# Nanobody design against a MoaD/ThiS family protein

The site on this MoaD/ThiS family protein from Robiginitomaculaceae posed a mixed chemical problem: a few nonpolar side chains lay among acidic, basic and amide groups on helices and loops. A binder had to cover the former while accommodating the latter. All structures and outcomes here were computed, and none was measured in an assay.

Target sequence: MQNIQVEFFGRISDRMGSKRFCDLDSAGMTVGQLRARLANDYEYDELLKPSIRPVINDVMVPEDTVISSQDRVAFFSPLSGG

Starting nanobody: EVQLVESGGGLVQAGGSLRLSCVASGIGASLKVMAWYRQPPGNERDWVATIGRRSTYYADSVKGRFTVSRDNAKNTLYLQMNSLEPEDTATYYCWDQLRDIWGQGTLVTVSS

Structure prediction before any mutation:
């Protein structure tokens, strides 16, 4: 079992904090699965909004992207204008 | 092993309604974070709706016409589709996002 650091930017950091350590499943895990796990475990459906963008190693990625133990994972919520 | 089976697809005239079902079966089956996707003929799979613990989210193209719901006692996810348009023609899939498991799909054809 490996841990990975997950960062949260924008309004979602109010609930999740700026970073958390999460366990990766030994069988592999996509960023979409990680999002669902976080939303479920922290009872925070806001993470499921389509406006929340997953980012791996500073690149926006599709939901089916597999996470490796060396990856930097982040979720970005849109900021208010201005 | 959890399996998802969609049903309820068929041919319907524009303006009509249809309700799709997705039944989860197998040991440990439960519906938590689920979604509906659709794949129009010759196109990529598009997101339709997501249901979490207490919230639902919809693609703009279906908002106000489609409603996702869940019956946990029956391990069944529903998609109620109203005011159907020819552009809604697609194979509809349910997705268990936590387990990354997809159903086989059910075809919906909307004729004018």
């Amino acid at each position: 079992m490996q841990n990975i650091q997950v960062e949260f930017f924008g309004r979602i950091s109010d609930r999740m904090g700026s970073k958390r350590f999460c366990d990766l499943d030994s069988a592999g895990m996509t960023v979409g699965q990680l999002r669902a796990r976080l939303a479920n475990d922290y009872e925070y459906d806001e993470l499921l909004k389509p406006s929340i963008r997953p980012v791996i190693n500073d690149v926006m990625v599709p939901e089916d992207t597999v996470i490796s133990s060396q990856d930097r994972v982040a979720f970005f919520s849109p900021l208010s204008g201005g | 092993e959890v399996q998802l089976v969609e049903s309820g697809g068929g041919l319907v005239q524009a303006g009509g309604s249809l309700r799709l079902s997705c039944v989860a079966s197998g040991i440990g089956a439960s519906l938590k974070v689920m979604a509906w996707y659709r794949q129009p003929p010759g196109n990529e799979r598009d997101w339709v709706a997501t249901i979490g613990r207490r919230s639902t989210y919809y693609a703009d193209s279906v908002k106000g016409r489609f409603t996702v719901s869940r019956d946990n006692a029956k391990n069944t996810l529903y998609l109620q589709m109203n005011s159907l348009e020819p552009e809604d023609t697609a194979t509809y899939y349910c997705w268990d996002q936590l387990r990354d498991i997809w159903g086989q799909g059910t075809l919906v054809t909307v004729s004018s």

Numbering runs sequentially along each chain, without an antibody scheme. Every replacement was made in the nanobody, and each variant was compared with the parent sequence, the best design up to that point.

## Arg53 to His, Tyr57 to Asp, Gln97 to Tyr

This variant was predicted to destabilize the complex severely, and no reliable pose emerged. In the parent sequence, CDR2's Arg53 had formed a salt bridge with target Glu43, Tyr57 had covered target Asp45, Leu48, Lys49 and Pro50, and CDR3's Gln97 had hydrogen-bonded to the target's Gly32 backbone. Losing a cation and adding an acid near these carboxylates may have hurt.

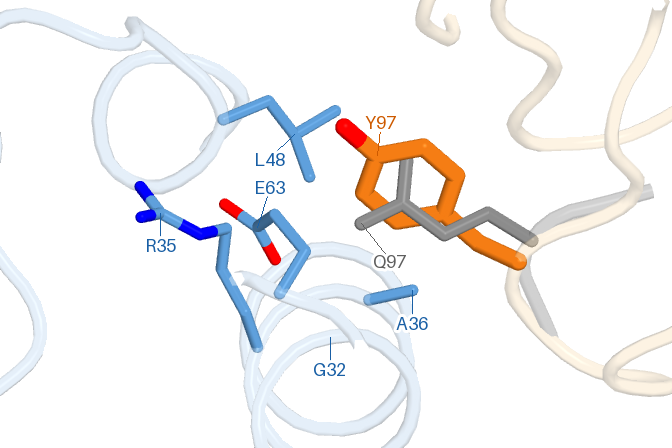
Gln97 to Tyr near target Gly32, Ala36 and Glu63, with the old side chain gray, the new one orange and target residues blue, as in all close-ups. Throughout, dashed lines are the polar contacts of just the one model drawn; the text goes by what most predictions agree on, which may be fewer bonds.

## Val33 to Tyr, Gln97 to Ile, Asp100 to Asn

The model made this variant far less likely to bind and could not place it confidently. CDR1's Val33 had rested against target Ala36 and Leu48, where tyrosine may have been too bulky. Isoleucine also lacked Gln97's hydrogen-bonding amide.

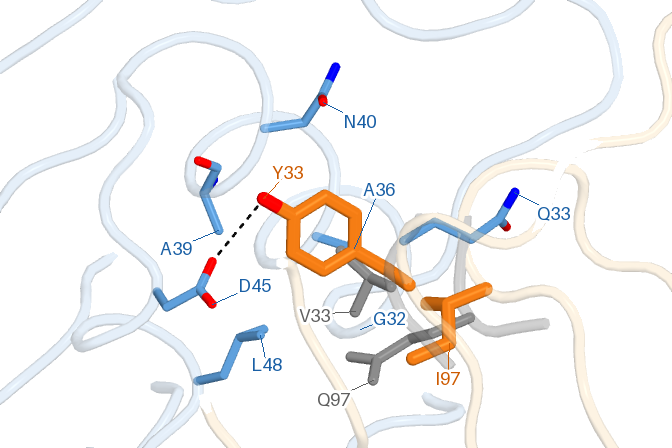
Val33 to Tyr and Gln97 to Ile near target Gly32, Ala36 and Leu48.

## Arg53 to Lys, Asp100 to Asn

Together these replacements were predicted to be advantageous, and the variant became the parent sequence. Lys53 preserved the salt bridge to target Glu43 and the backbone hydrogen bond to Asp45. In CDR3, Asn100 lay against target Gln33 as aspartate had. The nanobody's Ser55 lost one hydrogen bond to Asp45, so the contacts did not explain the gain.

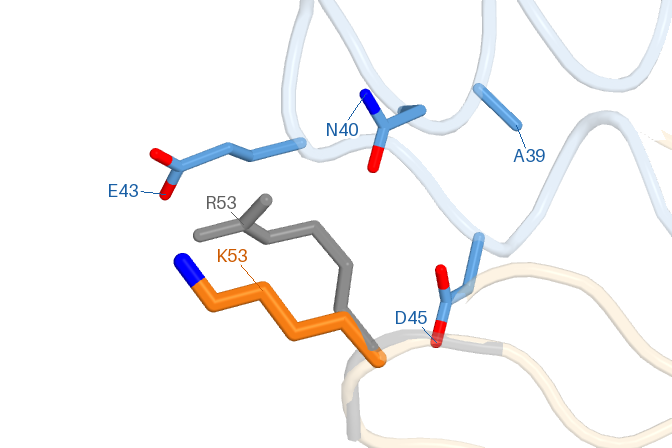
Arg53 to Lys near target Asn40, Glu43 and Asp45.

## Tyr57 to Leu, Gln97 to Met, Arg99 to His

The modelled interface improved, and all three replacements were carried forward. Leu57 kept contact with target Leu48 and Lys49 but gave up Asp45 and Pro50. Met97 lost glutamine's hydrogen bond and only grazed the target, while His99, like arginine, scarcely reached target Gln33.

Elsewhere, the nanobody's Val33 and Lys53 gained contact with target Asn40, and Arg54 with Glu43, although Ser55 no longer packed against Asp45. The benefit may have come from this reseating, but no single replacement could be credited.

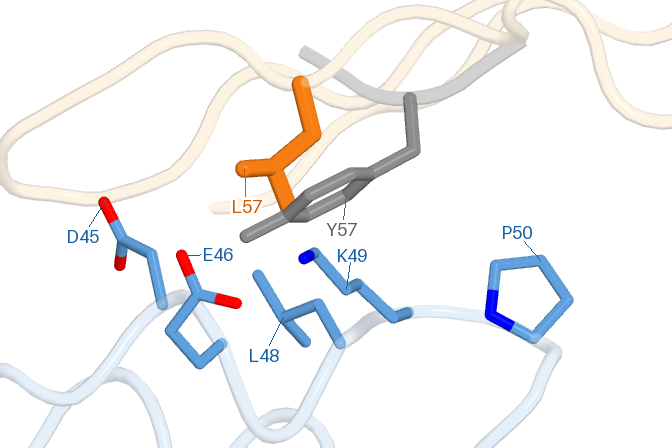
Tyr57 to Leu near target Asp45, Leu48, Lys49 and Pro50.

## Lys53 to Arg, Leu57 to Arg, Asn100 to Ser

This variant was expected to be a much weaker binder and had no dependable pose. Arginine had already worked at position 53, so suspicion fell more on replacing Leu57 with a cation beside target Lys49, or on shortening Asn100 beside Gln33.

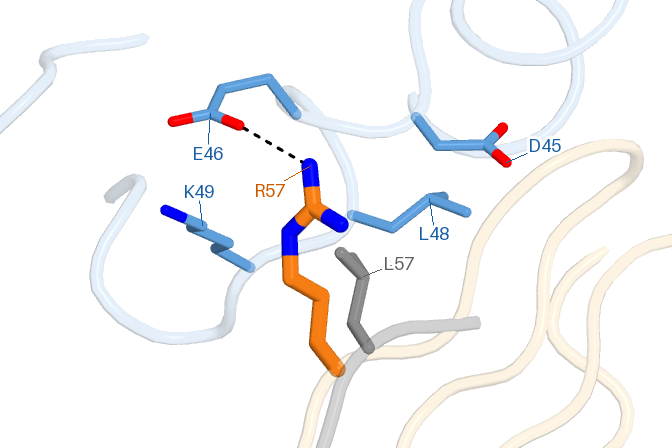
Leu57 to Arg near target Glu46, Leu48 and Lys49.

## Gly52 to Glu, Arg54 to Lys, Ser55 to Val

These CDR2 replacements were predicted to be highly damaging, leaving the pose uncertain. Glutamate may have been repelled by target Asp45, and valine lacked the hydroxyl with which Ser55 bonded to that acid in the parent sequence. Lysine retained the charge that Arg54 had offered target Glu43.

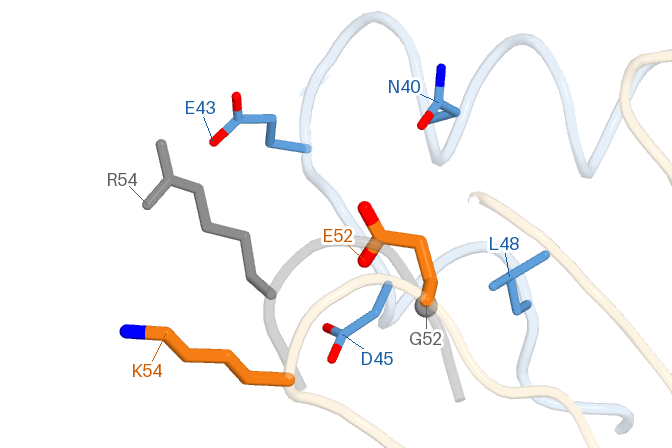
Gly52 to Glu and Arg54 to Lys near target Glu43, Asp45 and Leu48.

## Gly52 to Asn, Lys53 to Phe, Leu57 to Phe

The modelled interface deteriorated sharply, with no trustworthy pose. Phe53 could not replace lysine's salt bridge to target Glu43, and asparagine may have crowded the loop near Asp45. Phenylalanine's own effect at position 57 remained unknown.

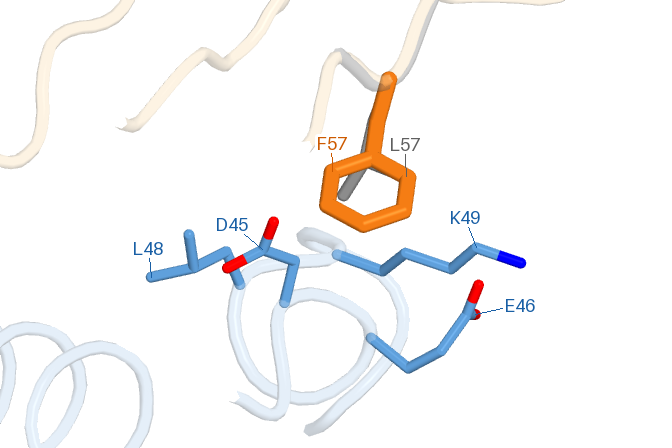
Leu57 to Phe, laid onto the parent sequence's pose, near target Asp45, Leu48 and Lys49.

## Val33 to Tyr, Leu57 to Asp, Leu98 to Glu

Binding was far less likely by the model, which found no convincing arrangement. Leu57 had covered target Leu48 and Lys49, and CDR3's Leu98 had covered Ala36 and Arg37. Acids probably suited this packing poorly despite the nearby cations, and Tyr33 again added bulk.

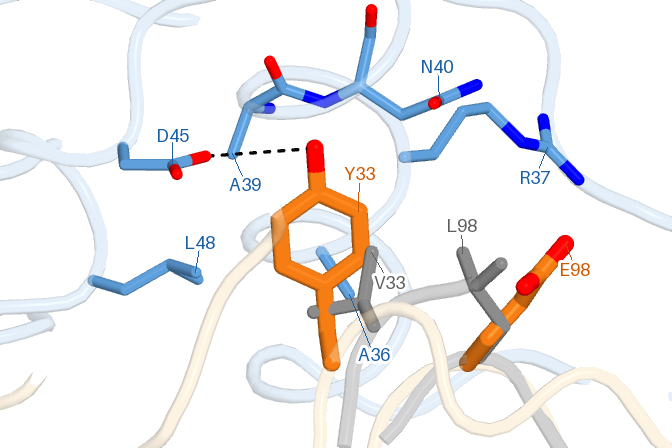
Val33 to Tyr and Leu98 to Glu near target Ala36, Arg37 and Leu48.

## Arg54 to Asn, Met97 to Lys

This pair was predicted to destabilize the complex greatly. Asn54 kept the backbone hydrogen bond to target Asp45 but lost the packing and salt bridge with Glu43. Lys97 formed a new salt bridge with target Glu63, while the nanobody's Trp95 lost contact there and Lys32 displaced Val33 as a partner of target Asn40. The new ion pair apparently did not repay the losses.

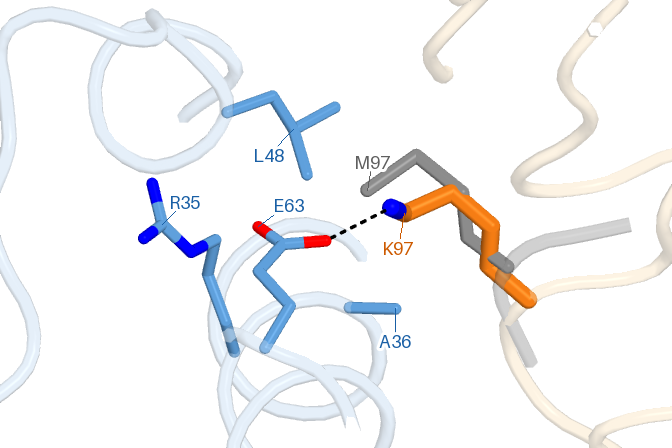
Met97 to Lys near target Arg35, Ala36 and Glu63.

## Arg54 to Pro, Leu98 to Lys

A much weaker binder was expected, and its pose was unresolved. Proline removed the charge facing target Glu43 and the backbone NH available to Asp45. Lys98 may also have been repelled by target Arg37.

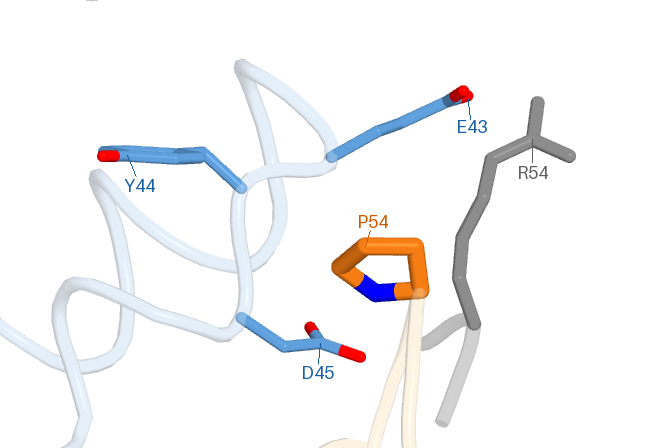
Arg54 to Pro, laid onto the parent sequence's pose, near target Glu43, Tyr44 and Asp45.

## Thr50 to Ser, Gly52 to Ser

The modelled interface deteriorated with these CDR2 replacements. Lacking threonine's methyl, Ser50 only brushed target Leu48. Ser52 gained a hydrogen bond to target Asp45 and Met97 settled against Ala36, but the nanobody's Lys53 lost its contacts with Asn40 and Glu43, including the salt bridge. Those losses probably outweighed the gains.

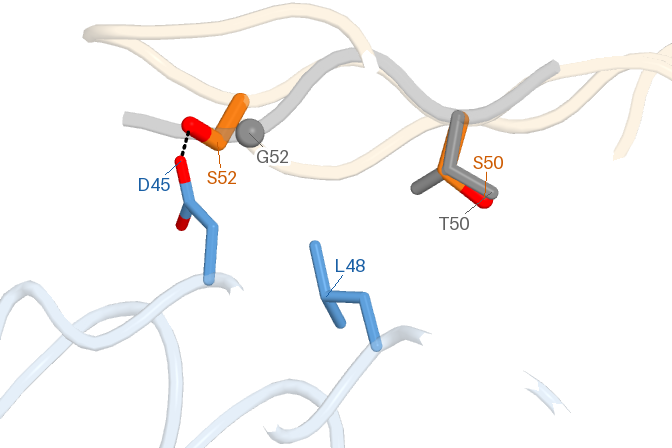
Thr50 to Ser and Gly52 to Ser near target Asp45 and Leu48.

## Val33 to Ala, Trp95 to His

This variant was less likely to bind, by the model. Ala33 still reached target Leu48 but not Ala36 or Asn40, and CDR3's His95 did not sustain tryptophan's contact with target Glu63. The nanobody's Lys53 also left Asn40. The smaller side chains seemed to underfill the interface.

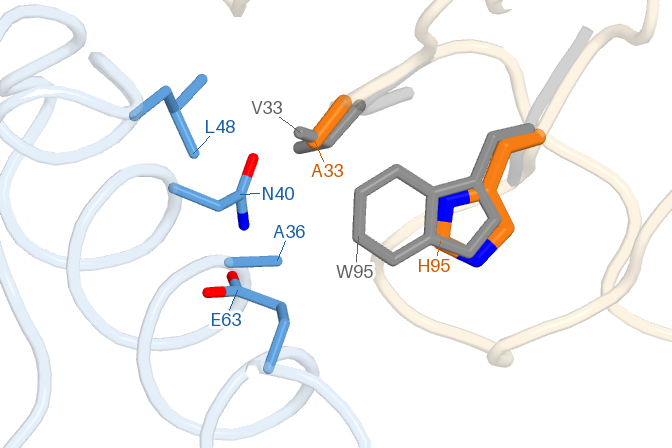
Val33 to Ala and Trp95 to His near target Ala36, Asn40, Leu48 and Glu63.

## Val33 to Ile, Leu57 to Glu

The pair was predicted to be very damaging. Ile33 kept all of valine's partners, whereas Glu57 abandoned target Leu48 and lay against Lys49 and Pro50. The nanobody's Lys53 and Arg54 both lost packing against target Glu43, despite gains that included a hydrogen bond from Lys53 to Asn40. Uncovering Leu48 was a plausible cause, though not an isolated one.

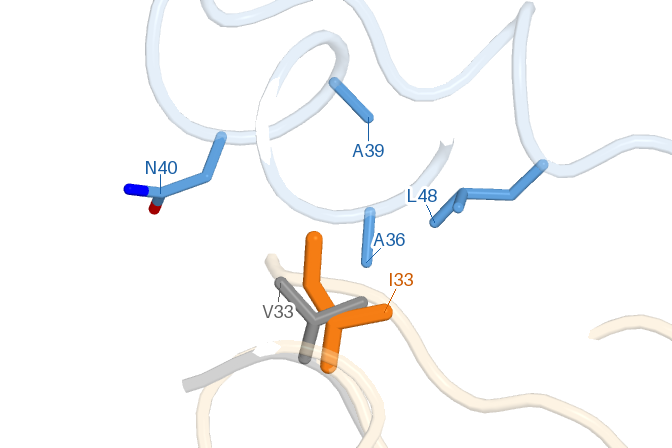
Val33 to Ile near target Ala36, Asn40 and Leu48.

## Gly52 to Pro, Ser55 to Ile, Asn100 to Gln

Marked destabilization of the complex was predicted, without a credible pose. Proline may have distorted CDR2, and isoleucine removed Ser55's hydroxyl from target Asp45. Glutamine merely lengthened the amide facing target Gln33.

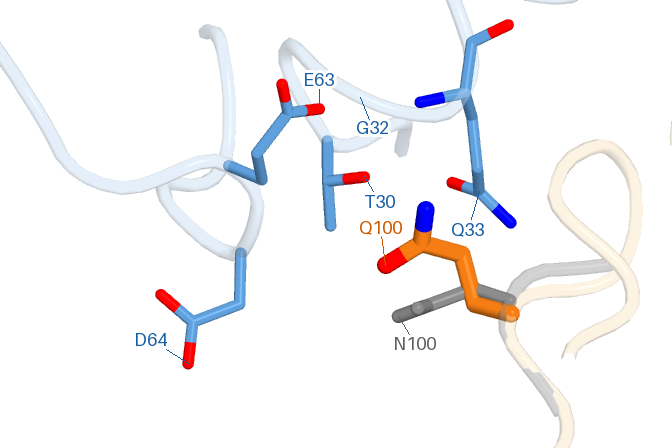
Asn100 to Gln near target Thr30, Gln33 and Glu63.

## Ser55 to Asp, Leu57 to Arg

The modelled interface deteriorated badly. Asp55 kept its backbone hydrogen bond to target Asp45 but put one carboxylate beside another. Arg57 gained a salt bridge with target Glu46, yet left Leu48 and approached the like-charged Lys49. Repulsion and lost nonpolar contact probably dominated.

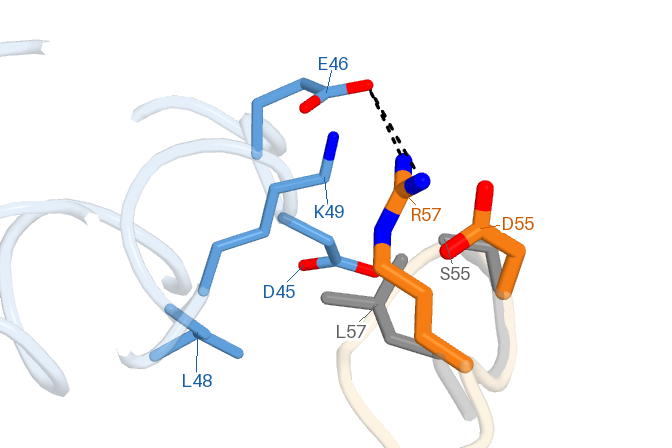
Ser55 to Asp and Leu57 to Arg near target Asp45, Glu46, Leu48 and Lys49.

## Thr50 to Asp, Asn100 to Leu

This variant was expected to bind far more weakly, and no firm pose was found. Aspartate put a charge where Thr50 had met target Leu48, probably a poor match, while leucine removed the polar group beside target Gln33.

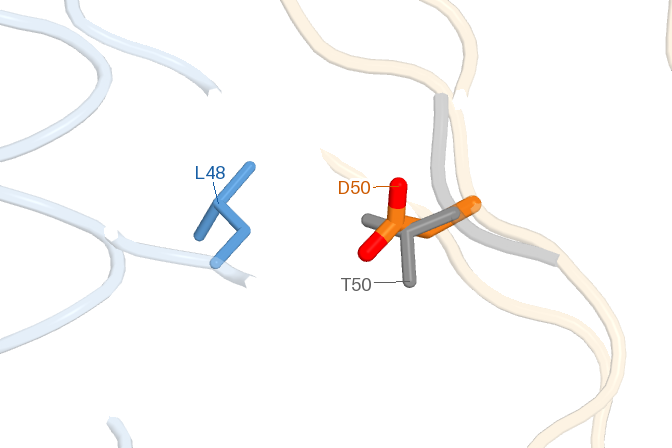
Thr50 to Asp, laid onto the parent sequence's pose, near target Leu48.

## What the predictions favored

The best design carried Arg53 to Lys, Tyr57 to Leu, Gln97 to Met, Arg99 to His and Asp100 to Asn. It was expected to be a much stronger binder than the starting nanobody, although its modelled interface was only moderately confident.

Final nanobody: EVQLVESGGGLVQAGGSLRLSCVASGIGASLKVMAWYRQPPGNERDWVATIGKRSTLYADSVKGRFTVSRDNAKNTLYLQMNSLEPEDTATYYCWDMLHNIWGQGTLVTVSS

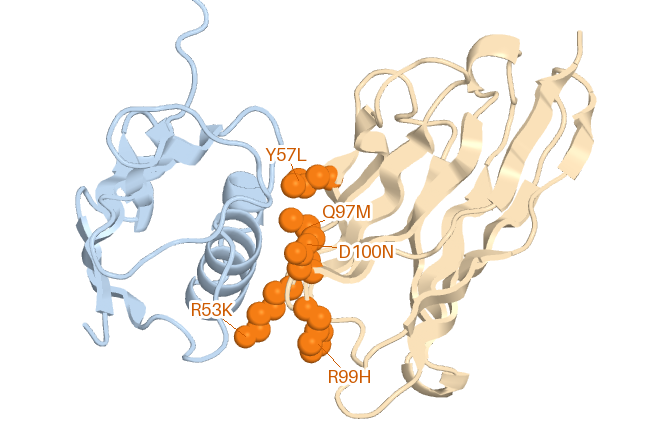
The final complex, with the target pale blue, the nanobody pale orange and side chains that differ from the start as orange spheres.

Because replacements came in groups, the preferences at individual positions remained inferences. The predictions favored a CDR2 that complemented the target's acids: cations at nanobody positions 53 and 54 for Glu43, and backbone groups plus Ser55's hydroxyl for Asp45, with glycine retained at 52.

They also favored uncharged packing from the nanobody's Val33, Thr50 and Leu57 around target Leu48, and from Leu98 against Ala36 and Arg37. Framework Trp47 on target Pro50, Trp95 on Glu63 and Asn100 on Gln33 completed the interface.

The patterns to avoid were charges at nanobody positions 50, 57 and 98, an acid facing target Asp45, and much larger or smaller residues at position 33. New salt bridges did not rescue variants that gave up existing packing.